The target is a bacterial PqqD family protein, or possibly one domain of it, with the sequence: MQLTDTTTIPPQVMTRTVGNEMVILDLASGTYFGLDPVGARIWALMGEGRTLAEICDQMLEEYEVTREALEADALRLAGELEAQGLIRVRSDS

The starting binder is a nanobody (VHH) of 114 residues: QVQLVESGGGLVQAGGSLRLSCAASGSSSSIRYEGWYRQAPGKQRELVAAIDDEEDITYADSVKGRFTLSRDNAKNTVYLQMNSLKPEDTAVYYCNVRAAMYYWGQGTQVTVSS

Predicted complex (target, then binder):
Amino acid sequence: MQLTDTTTIPPQVMTRTVGNEMVILDLASGTYFGLDPVGARIWALMGEGRTLAEICDQMLEEYEVTREALEADALRLAGELEAQGLIRVRSDS
Amino acid sequence: QVQLVESGGGLVQAGGSLRLSCAASGSSSSIRYEGWYRQAPGKQRELVAAIDDEEDITYADSVKGRFTLSRDNAKNTVYLQMNSLKPEDTAVYYCNVRAAMYYWGQGTQVTVSS
Repeated sequence: MQLTDTTTIPPQVMTRTVGNEMVILDLASGTYFGLDPVGARIWALMGEGRTLAEICDQMLEEYEVTREALEADALRLAGELEAQGLIRVRSDS
Repeated sequence: QVQLVESGGGLVQAGGSLRLSCAASGSSSSIRYEGWYRQAPGKQRELVAAIDDEEDITYADSVKGRFTLSRDNAKNTVYLQMNSLKPEDTAVYYCNVRAAMYYWGQGTQVTVSS
């Protein structure tokens, strides 16, 4: 998983916003997951086809956080999402 | 895949004890928070006990002195020892693990009869 990667969301993954958080349902496994507000924002931007680096660029304008911390969080979330089959990763060739 | 498996619930008389366990499998992320929540019929889910990444343990006031949270890092398992159980402790108990995402167990029923 690299900052230059983009992601796609498989069709069996459903989401619902609850307040400013998000619930993810994987229909393939029947498992529920939660995202806090920062994670929900990362997920929304992934759905727009942006690279992780572009997502971080946008979110630095929205949150009071260092770039290093945000990039670490985004890579960690994307890694967990991929490991659960909730996203597919596309690498820049 | 990461899966949380709760066990140890059941029916017990008031004053009795139960030990809940929550085993996590397949996690590859840093865990920042592990704990137990419970939900009684018609009530909101509430925190029971949790341990953070600084090893600080928080208990709900209603369970302090009766419940003990512990963690076995080698087995990726969190235990909730519940002593001096009361009928008001009756609820479904849910394991919660927080990494980049929130992970929830399926729940285990605890019923305390008077």

The site on the target combines a strand, running from Tyr32 through Phe33 and Gly34 to Leu35, with a helical face that bears Arg76, Leu77, Glu80, Leu81, Ala83 and Gln84. The loop residues Asp36 and Leu86 complete it. Residues are numbered sequentially along each chain, without an antibody numbering scheme. All structures and effects on binding described here come from computation, and none has been measured.

The starting nanobody engages mainly through CDR3. Its Ala100 rests against the target's Arg76, Leu77 and Glu80, while its Met101 lies among Phe33, Leu35, Leu77, Glu80, Leu81 and Leu86; both hydrogen-bond to Glu80 through their backbone. Binder Tyr102 forms a main-chain hydrogen bond with target Gly34, and binder Tyr103 meets Phe33 and Gln84 and hydrogen-bonds to Glu80. Elsewhere, the nanobody's Gln1 touches target Gln84, and its Arg32 sits near the like-charged target Arg76. Every mutation below is made in the nanobody, and each variant is built from and compared with the best design so far, the incumbent.

With Tyr102→Phe + Tyr103→Gly, predicted affinity falls. The variant cannot be placed reliably on the target, so its contacts are unknown. Phenylalanine keeps the ring at 102, but glycine removes the entire side chain that met the target's Phe33, Glu80 and Gln84. The latter is chemically the more drastic change, although the pair does not separate the two.

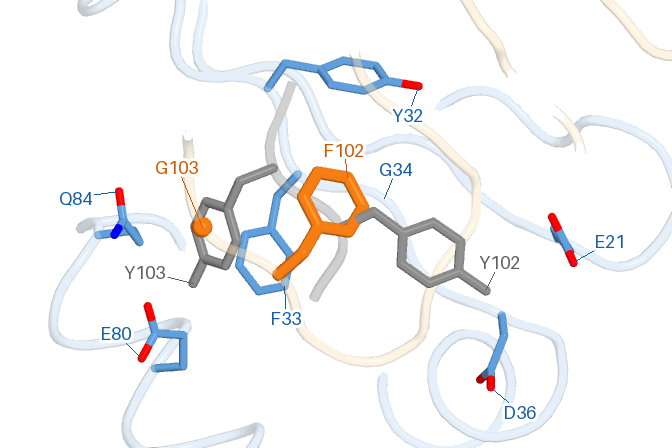
Tyr102→Phe + Tyr103→Gly near target Phe33, Gly34, Asp36, Glu80 and Gln84, with old side chains in gray, new ones in orange and target residues in blue. These views use one predicted model apiece and draw its polar contacts as dashes; the discussion ignores those that don't recur across predictions.

Ala99→Asn + Ala100→Ile also has a negative predicted effect, and no dependable binding mode emerges. Ala99 only grazes target Glu80, whereas Ala100 sits directly against the helix. A branched isoleucine may be too bulky there, but the asparagine could also contribute.

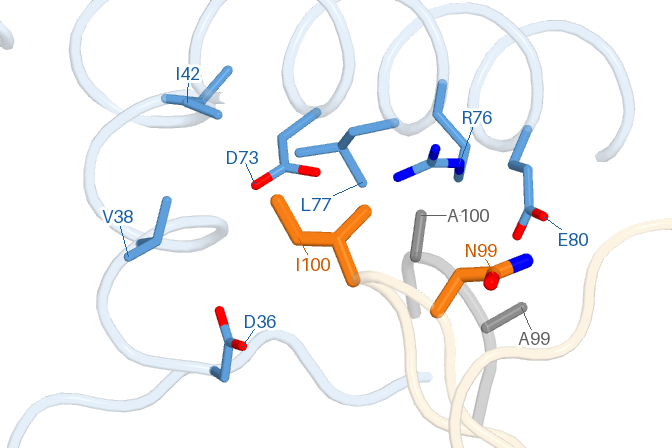
Ala99→Asn + Ala100→Ile beside target Arg76, Leu77 and Glu80.

Ser29→Asn + Ser30→Pro, in CDR1, raises predicted affinity greatly. Ser29 merely brushed the target's Arg76 and Glu80; the longer asparagine lies against both and hydrogen-bonds to Glu80 and to the backbone of Arg76. Binder Met101 also gains contact with target Gln84. Position 30 has no persistent contact before or after, though proline may stiffen the loop. The new bonds offer a plausible explanation, without excluding a role for the proline, and this variant becomes the incumbent.

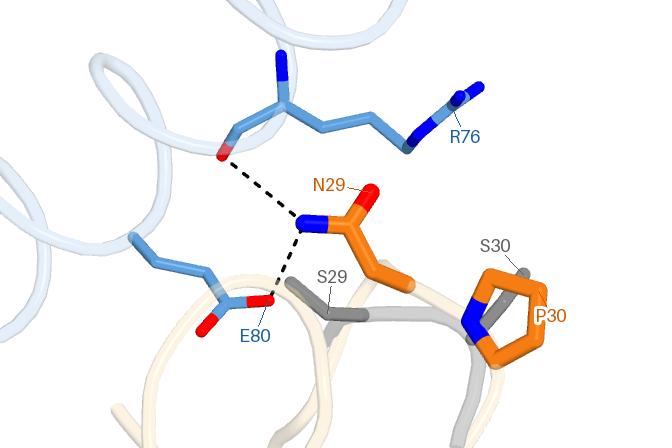
Ser29→Asn + Ser30→Pro with target Arg76 and Glu80.

Predicted binding is reduced by Tyr103→Phe. The ring still meets the target's Phe33, Glu80 and Gln84, but the hydrogen bond to Glu80 disappears. Since only a hydroxyl has been removed, the comparison suggests that donating a hydrogen bond to this carboxylate is worth more than the added hydrophobicity.

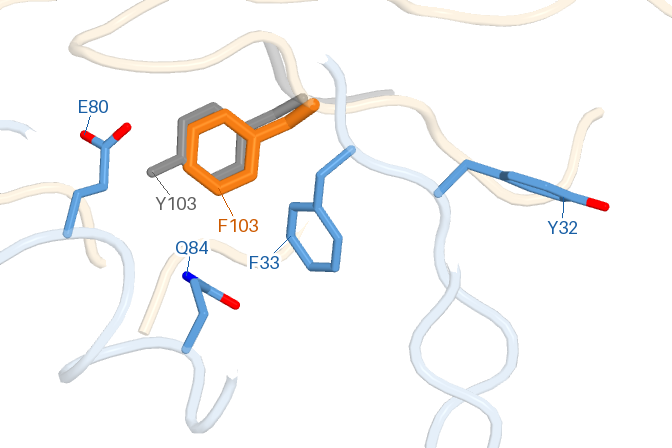
Tyr103→Phe among target Tyr32, Phe33, Glu80 and Gln84.

Under Tyr102→His + Tyr103→Trp, the modelled interface deteriorates sharply, leaving the nanobody's position uncertain. Both new side chains are aromatic, but tryptophan is larger than tyrosine and carries its donor elsewhere, so it may be unable to reproduce the bond to target Glu80. The share due to histidine, beside target Gly34, is unresolved.

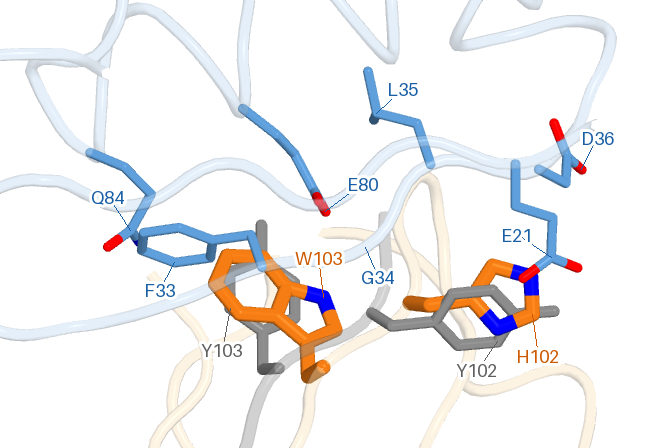
Tyr102→His + Tyr103→Trp near target Phe33, Gly34, Asp36, Glu80 and Gln84.

Ala99→Leu + Ala100→Ser lowers predicted affinity steeply and yields no trustworthy complex. Serine is close to alanine in size, but it would bring a hydroxyl up against target Leu77, where burying a polar group could be costly. Leucine simultaneously adds bulk at the edge of the contact, so neither mutation can be singled out from this variant.

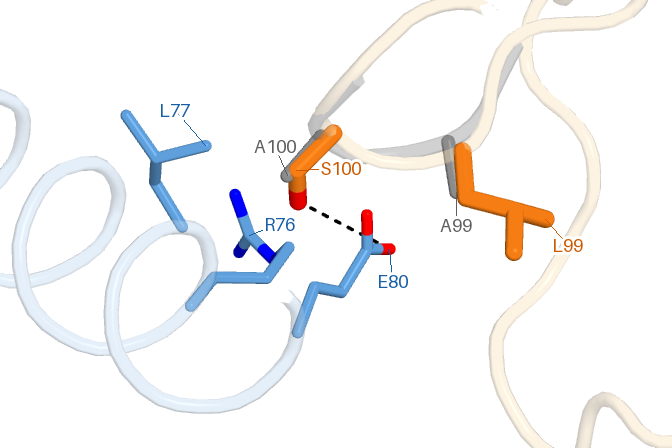
Ala99→Leu + Ala100→Ser beside target Arg76, Leu77 and Glu80.

The predicted effect of Arg98→Met + Tyr103→Leu is strongly negative, again without a well-defined placement. In the incumbent, CDR3 residue Arg98 forms a salt bridge with target Asp36. Neutral methionine cannot replace it, and leucine has neither the ring nor the hydroxyl of Tyr103, so the variant gives up polar links to both of the target's acidic residues, Asp36 and Glu80.

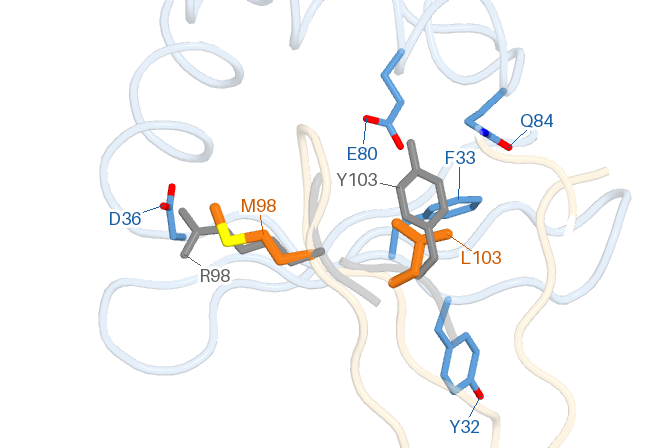
Arg98→Met + Tyr103→Leu with target Phe33, Asp36, Glu80 and Gln84.

For Ala99→Leu + Tyr102→Val, predicted binding is much reduced, and the complex is too uncertain to interpret. The earlier contacts do not readily explain this: Ala99 hardly reaches the target, and Tyr102 bonds to target Gly34 through main-chain atoms that valine also has.

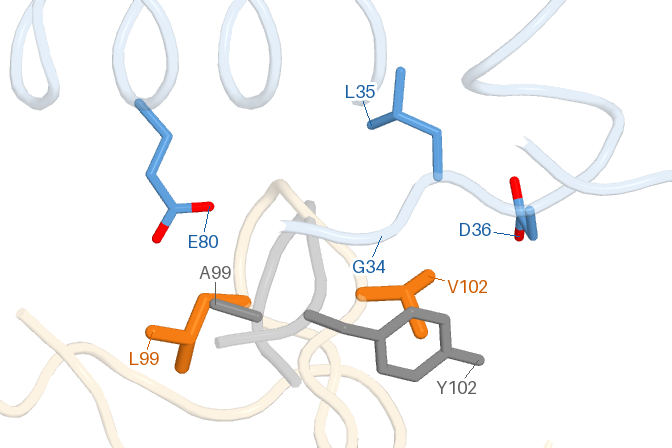
Ala99→Leu + Tyr102→Val near target Gly34, Leu35, Asp36 and Glu80.

Tyr102→Gln leaves predicted binding essentially unchanged. Glutamine retains the main-chain hydrogen bond and the contact with target Gly34, which suggests that an aromatic ring is dispensable here. Elsewhere, binder Arg45 gains a hydrogen bond to target Tyr32 while binder Arg98 loses its salt bridge to Asp36, changes that may offset each other. The incumbent keeps Tyr102.

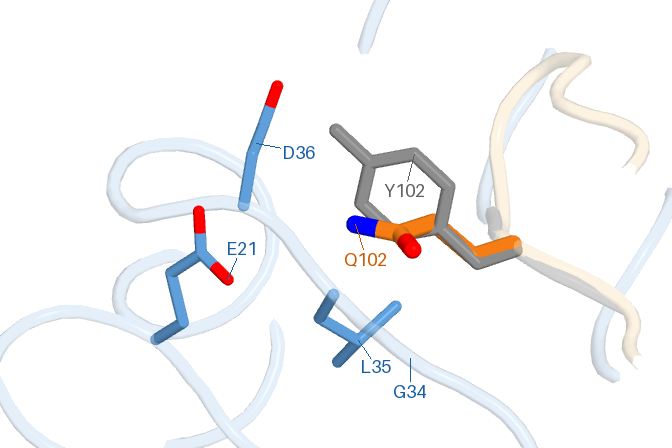
Tyr102→Gln with target Glu21, Gly34, Leu35 and Asp36.

With Tyr103→Gln, predicted affinity falls a long way, and no credible arrangement on the target remains. Glutamine can donate hydrogen bonds, but it is shorter and more flexible than tyrosine and offers no ring to the target's Phe33 and Gln84. Taken with the smaller loss for phenylalanine, this implies that both ring and hydroxyl matter at 103.

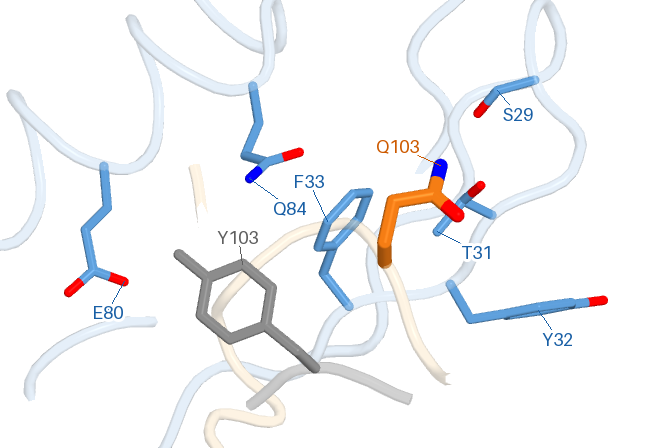
Tyr103→Gln, laid onto the earlier design's pose, near target Tyr32, Phe33, Glu80 and Gln84.

Arg98→Lys improves the modelled interface. Lysine preserves the salt bridge to target Asp36 and also nestles against that residue, so its slimmer tip may fit the space better than a guanidinium group. The gain comes even though binder Arg32 is once more close to target Arg76. Lys98 is carried forward.

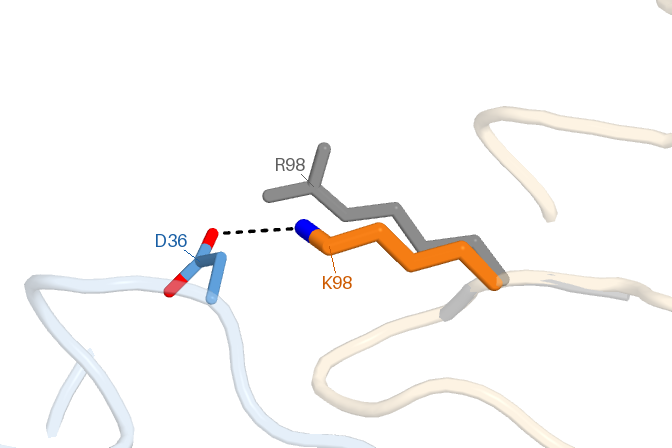
Arg98→Lys beside target Asp36.

Predicted affinity rises with Arg32→Lys + Ala99→Leu, and both mutations join the incumbent. Unlike the arginine, binder Lys32 does not stay near target Arg76, which may relieve repulsion although it is still positively charged. Leu99 skims target Glu80 much as alanine did, and binder Met101 loses its contact with Gln84. The credit cannot be divided, but leucine is evidently tolerated at 99 in this background. That casts suspicion on Ser100 and Val102 in the earlier leucine variants, though those also differed at positions 32 and 98.

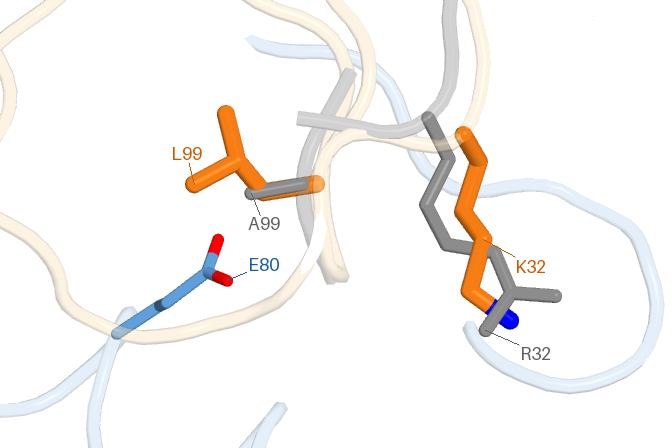
Arg32→Lys + Ala99→Leu with target Glu80.

The predicted effect of Ser28→Asp + Glu54→Gly is neutral, and the pair is not retained. Neither position, in CDR1 and CDR2 respectively, makes lasting contact with the target before or after mutation, which probably explains why relocating a negative charge matters so little.

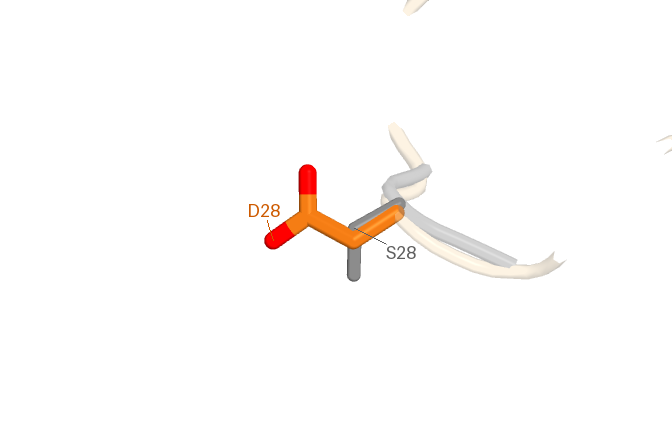
Ser28→Asp, with no target residue close enough to be drawn.

Leu99→Glu + Tyr102→His makes the modelled interface deteriorate severely. Histidine keeps the main-chain bond and contact with target Gly34, and binder Asn29 regains close contact with Glu80. Glu99, however, presses against that same target Glu80, bringing negative charges together beside a residue that accepts hydrogen bonds from the nanobody. Repulsion is the likeliest cause, although histidine has not been tested alone.

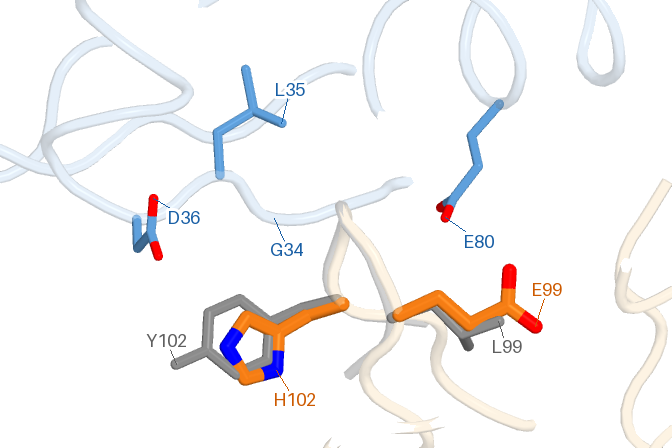
Leu99→Glu + Tyr102→His near target Gly34, Leu35, Asp36 and Glu80.

After Glu54→Gly + Glu55→Gly, predicted binding is about the same, and the incumbent stands. These CDR2 positions stay clear of the target with or without their side chains, so their charges appear to contribute little to the interface.

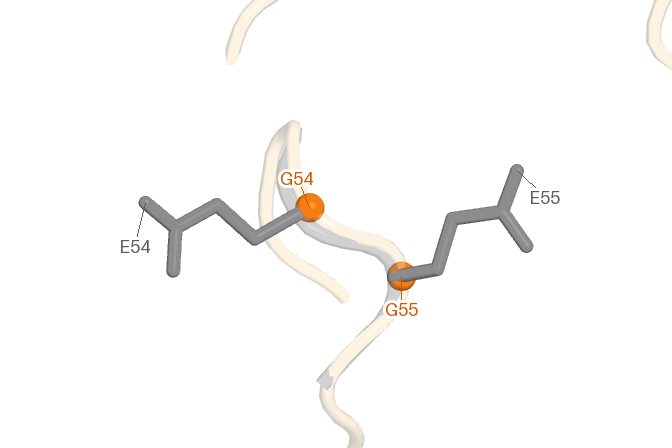
Glu54→Gly + Glu55→Gly, with no target residue near enough to be shown.

Asn29→Thr + Tyr103→Asp brings a large fall in predicted affinity, with no reliable docked arrangement. Threonine may be too short to reproduce the hydrogen bonds from Asn29 to target Glu80 and the Arg76 backbone. Aspartate removes the ring at 103 and would put a carboxylate near Glu80 in place of a donor. Either change could be damaging.

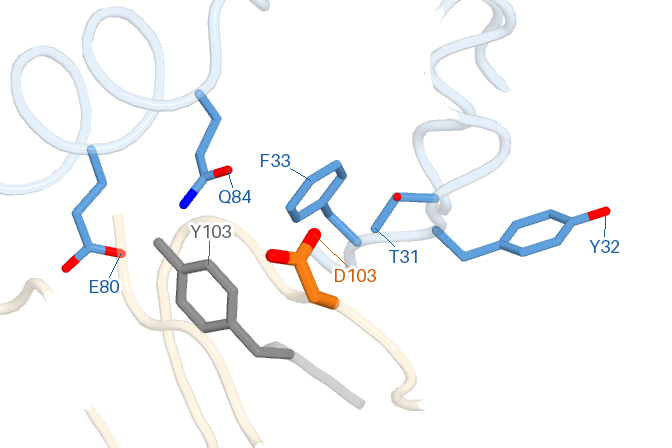
Tyr103→Asp, laid onto the earlier design's pose, near target Tyr32, Phe33, Glu80 and Gln84.

With Asn29→Ser + Met101→Gln, predicted binding is greatly reduced and the nanobody's placement is again undetermined. Serine restores a residue that scarcely reached the helix in the starting design. Glutamine resembles methionine in length, but would insert a polar amide among the target's Phe33, Leu35, Leu77, Leu81 and Leu86. That mismatch is a reasonable explanation, though it is confounded with the loss of Asn29.

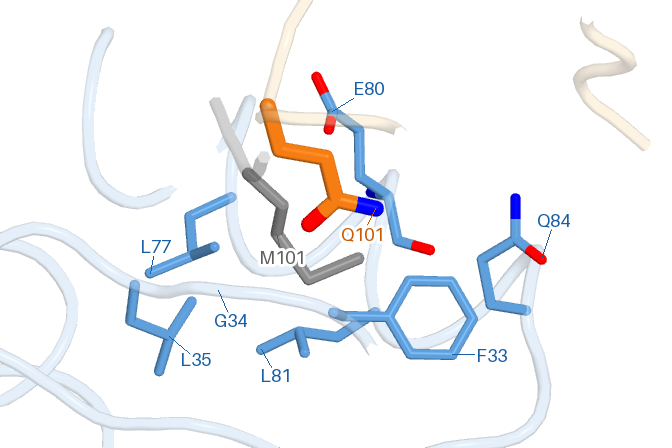
Met101→Gln, laid onto the earlier design's pose, among target Phe33, Leu35, Leu77, Glu80 and Leu81.

The best design overall carries Ser29→Asn + Ser30→Pro + Arg32→Lys + Arg98→Lys + Ala99→Leu. Its predicted binding is much improved over the start, and its interface is modelled with confidence. Its sequence is: QVQLVESGGGLVQAGGSLRLSCAASGSSNPIKYEGWYRQAPGKQRELVAAIDDEEDITYADSVKGRFTLSRDNAKNTVYLQMNSLKPEDTAVYYCNVKLAMYYWGQGTQVTVSS

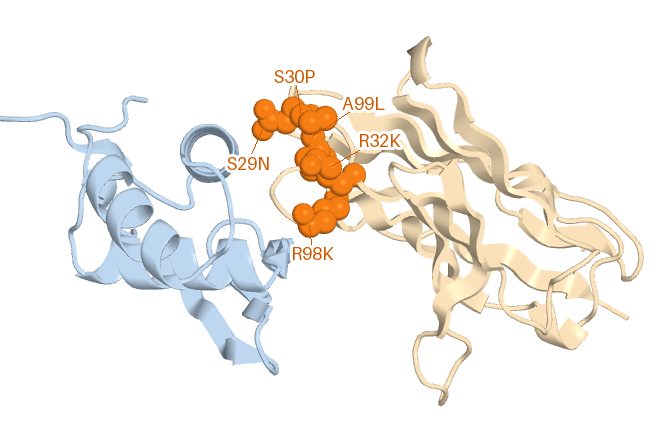
The final complex, with the target in pale blue, the binder in pale orange and the side chains that differ from the start as orange spheres.

Against this target, the predictions favor a binder that surrounds Glu80 with hydrogen-bond donors while covering the hydrophobic surface between helix and strand. In the nanobody, those donors are Asn29, accompanied by Pro30, the backbone of Ala100 and Met101, and the hydroxyl of Tyr103. Tyrosine is the best-supported choice at 103, where both ring and hydroxyl appear to count. A small nonpolar residue at 100 and a long hydrophobic one at 101 suit their surroundings, although neither position was varied alone. Position 102 pairs with the target strand through its backbone and accepts tyrosine or glutamine, while lysine is preferred to arginine at 98, opposite target Asp36.

The predictions argue against acidic side chains near target Glu80, polar replacements at binder positions 100 and 101, and any of the tested substitutes for Tyr103. More tentatively, they favor keeping positive charge away from target Arg76. Binder positions 28, 54 and 55 lie outside the interface, and the changes tried there offer no predicted gain.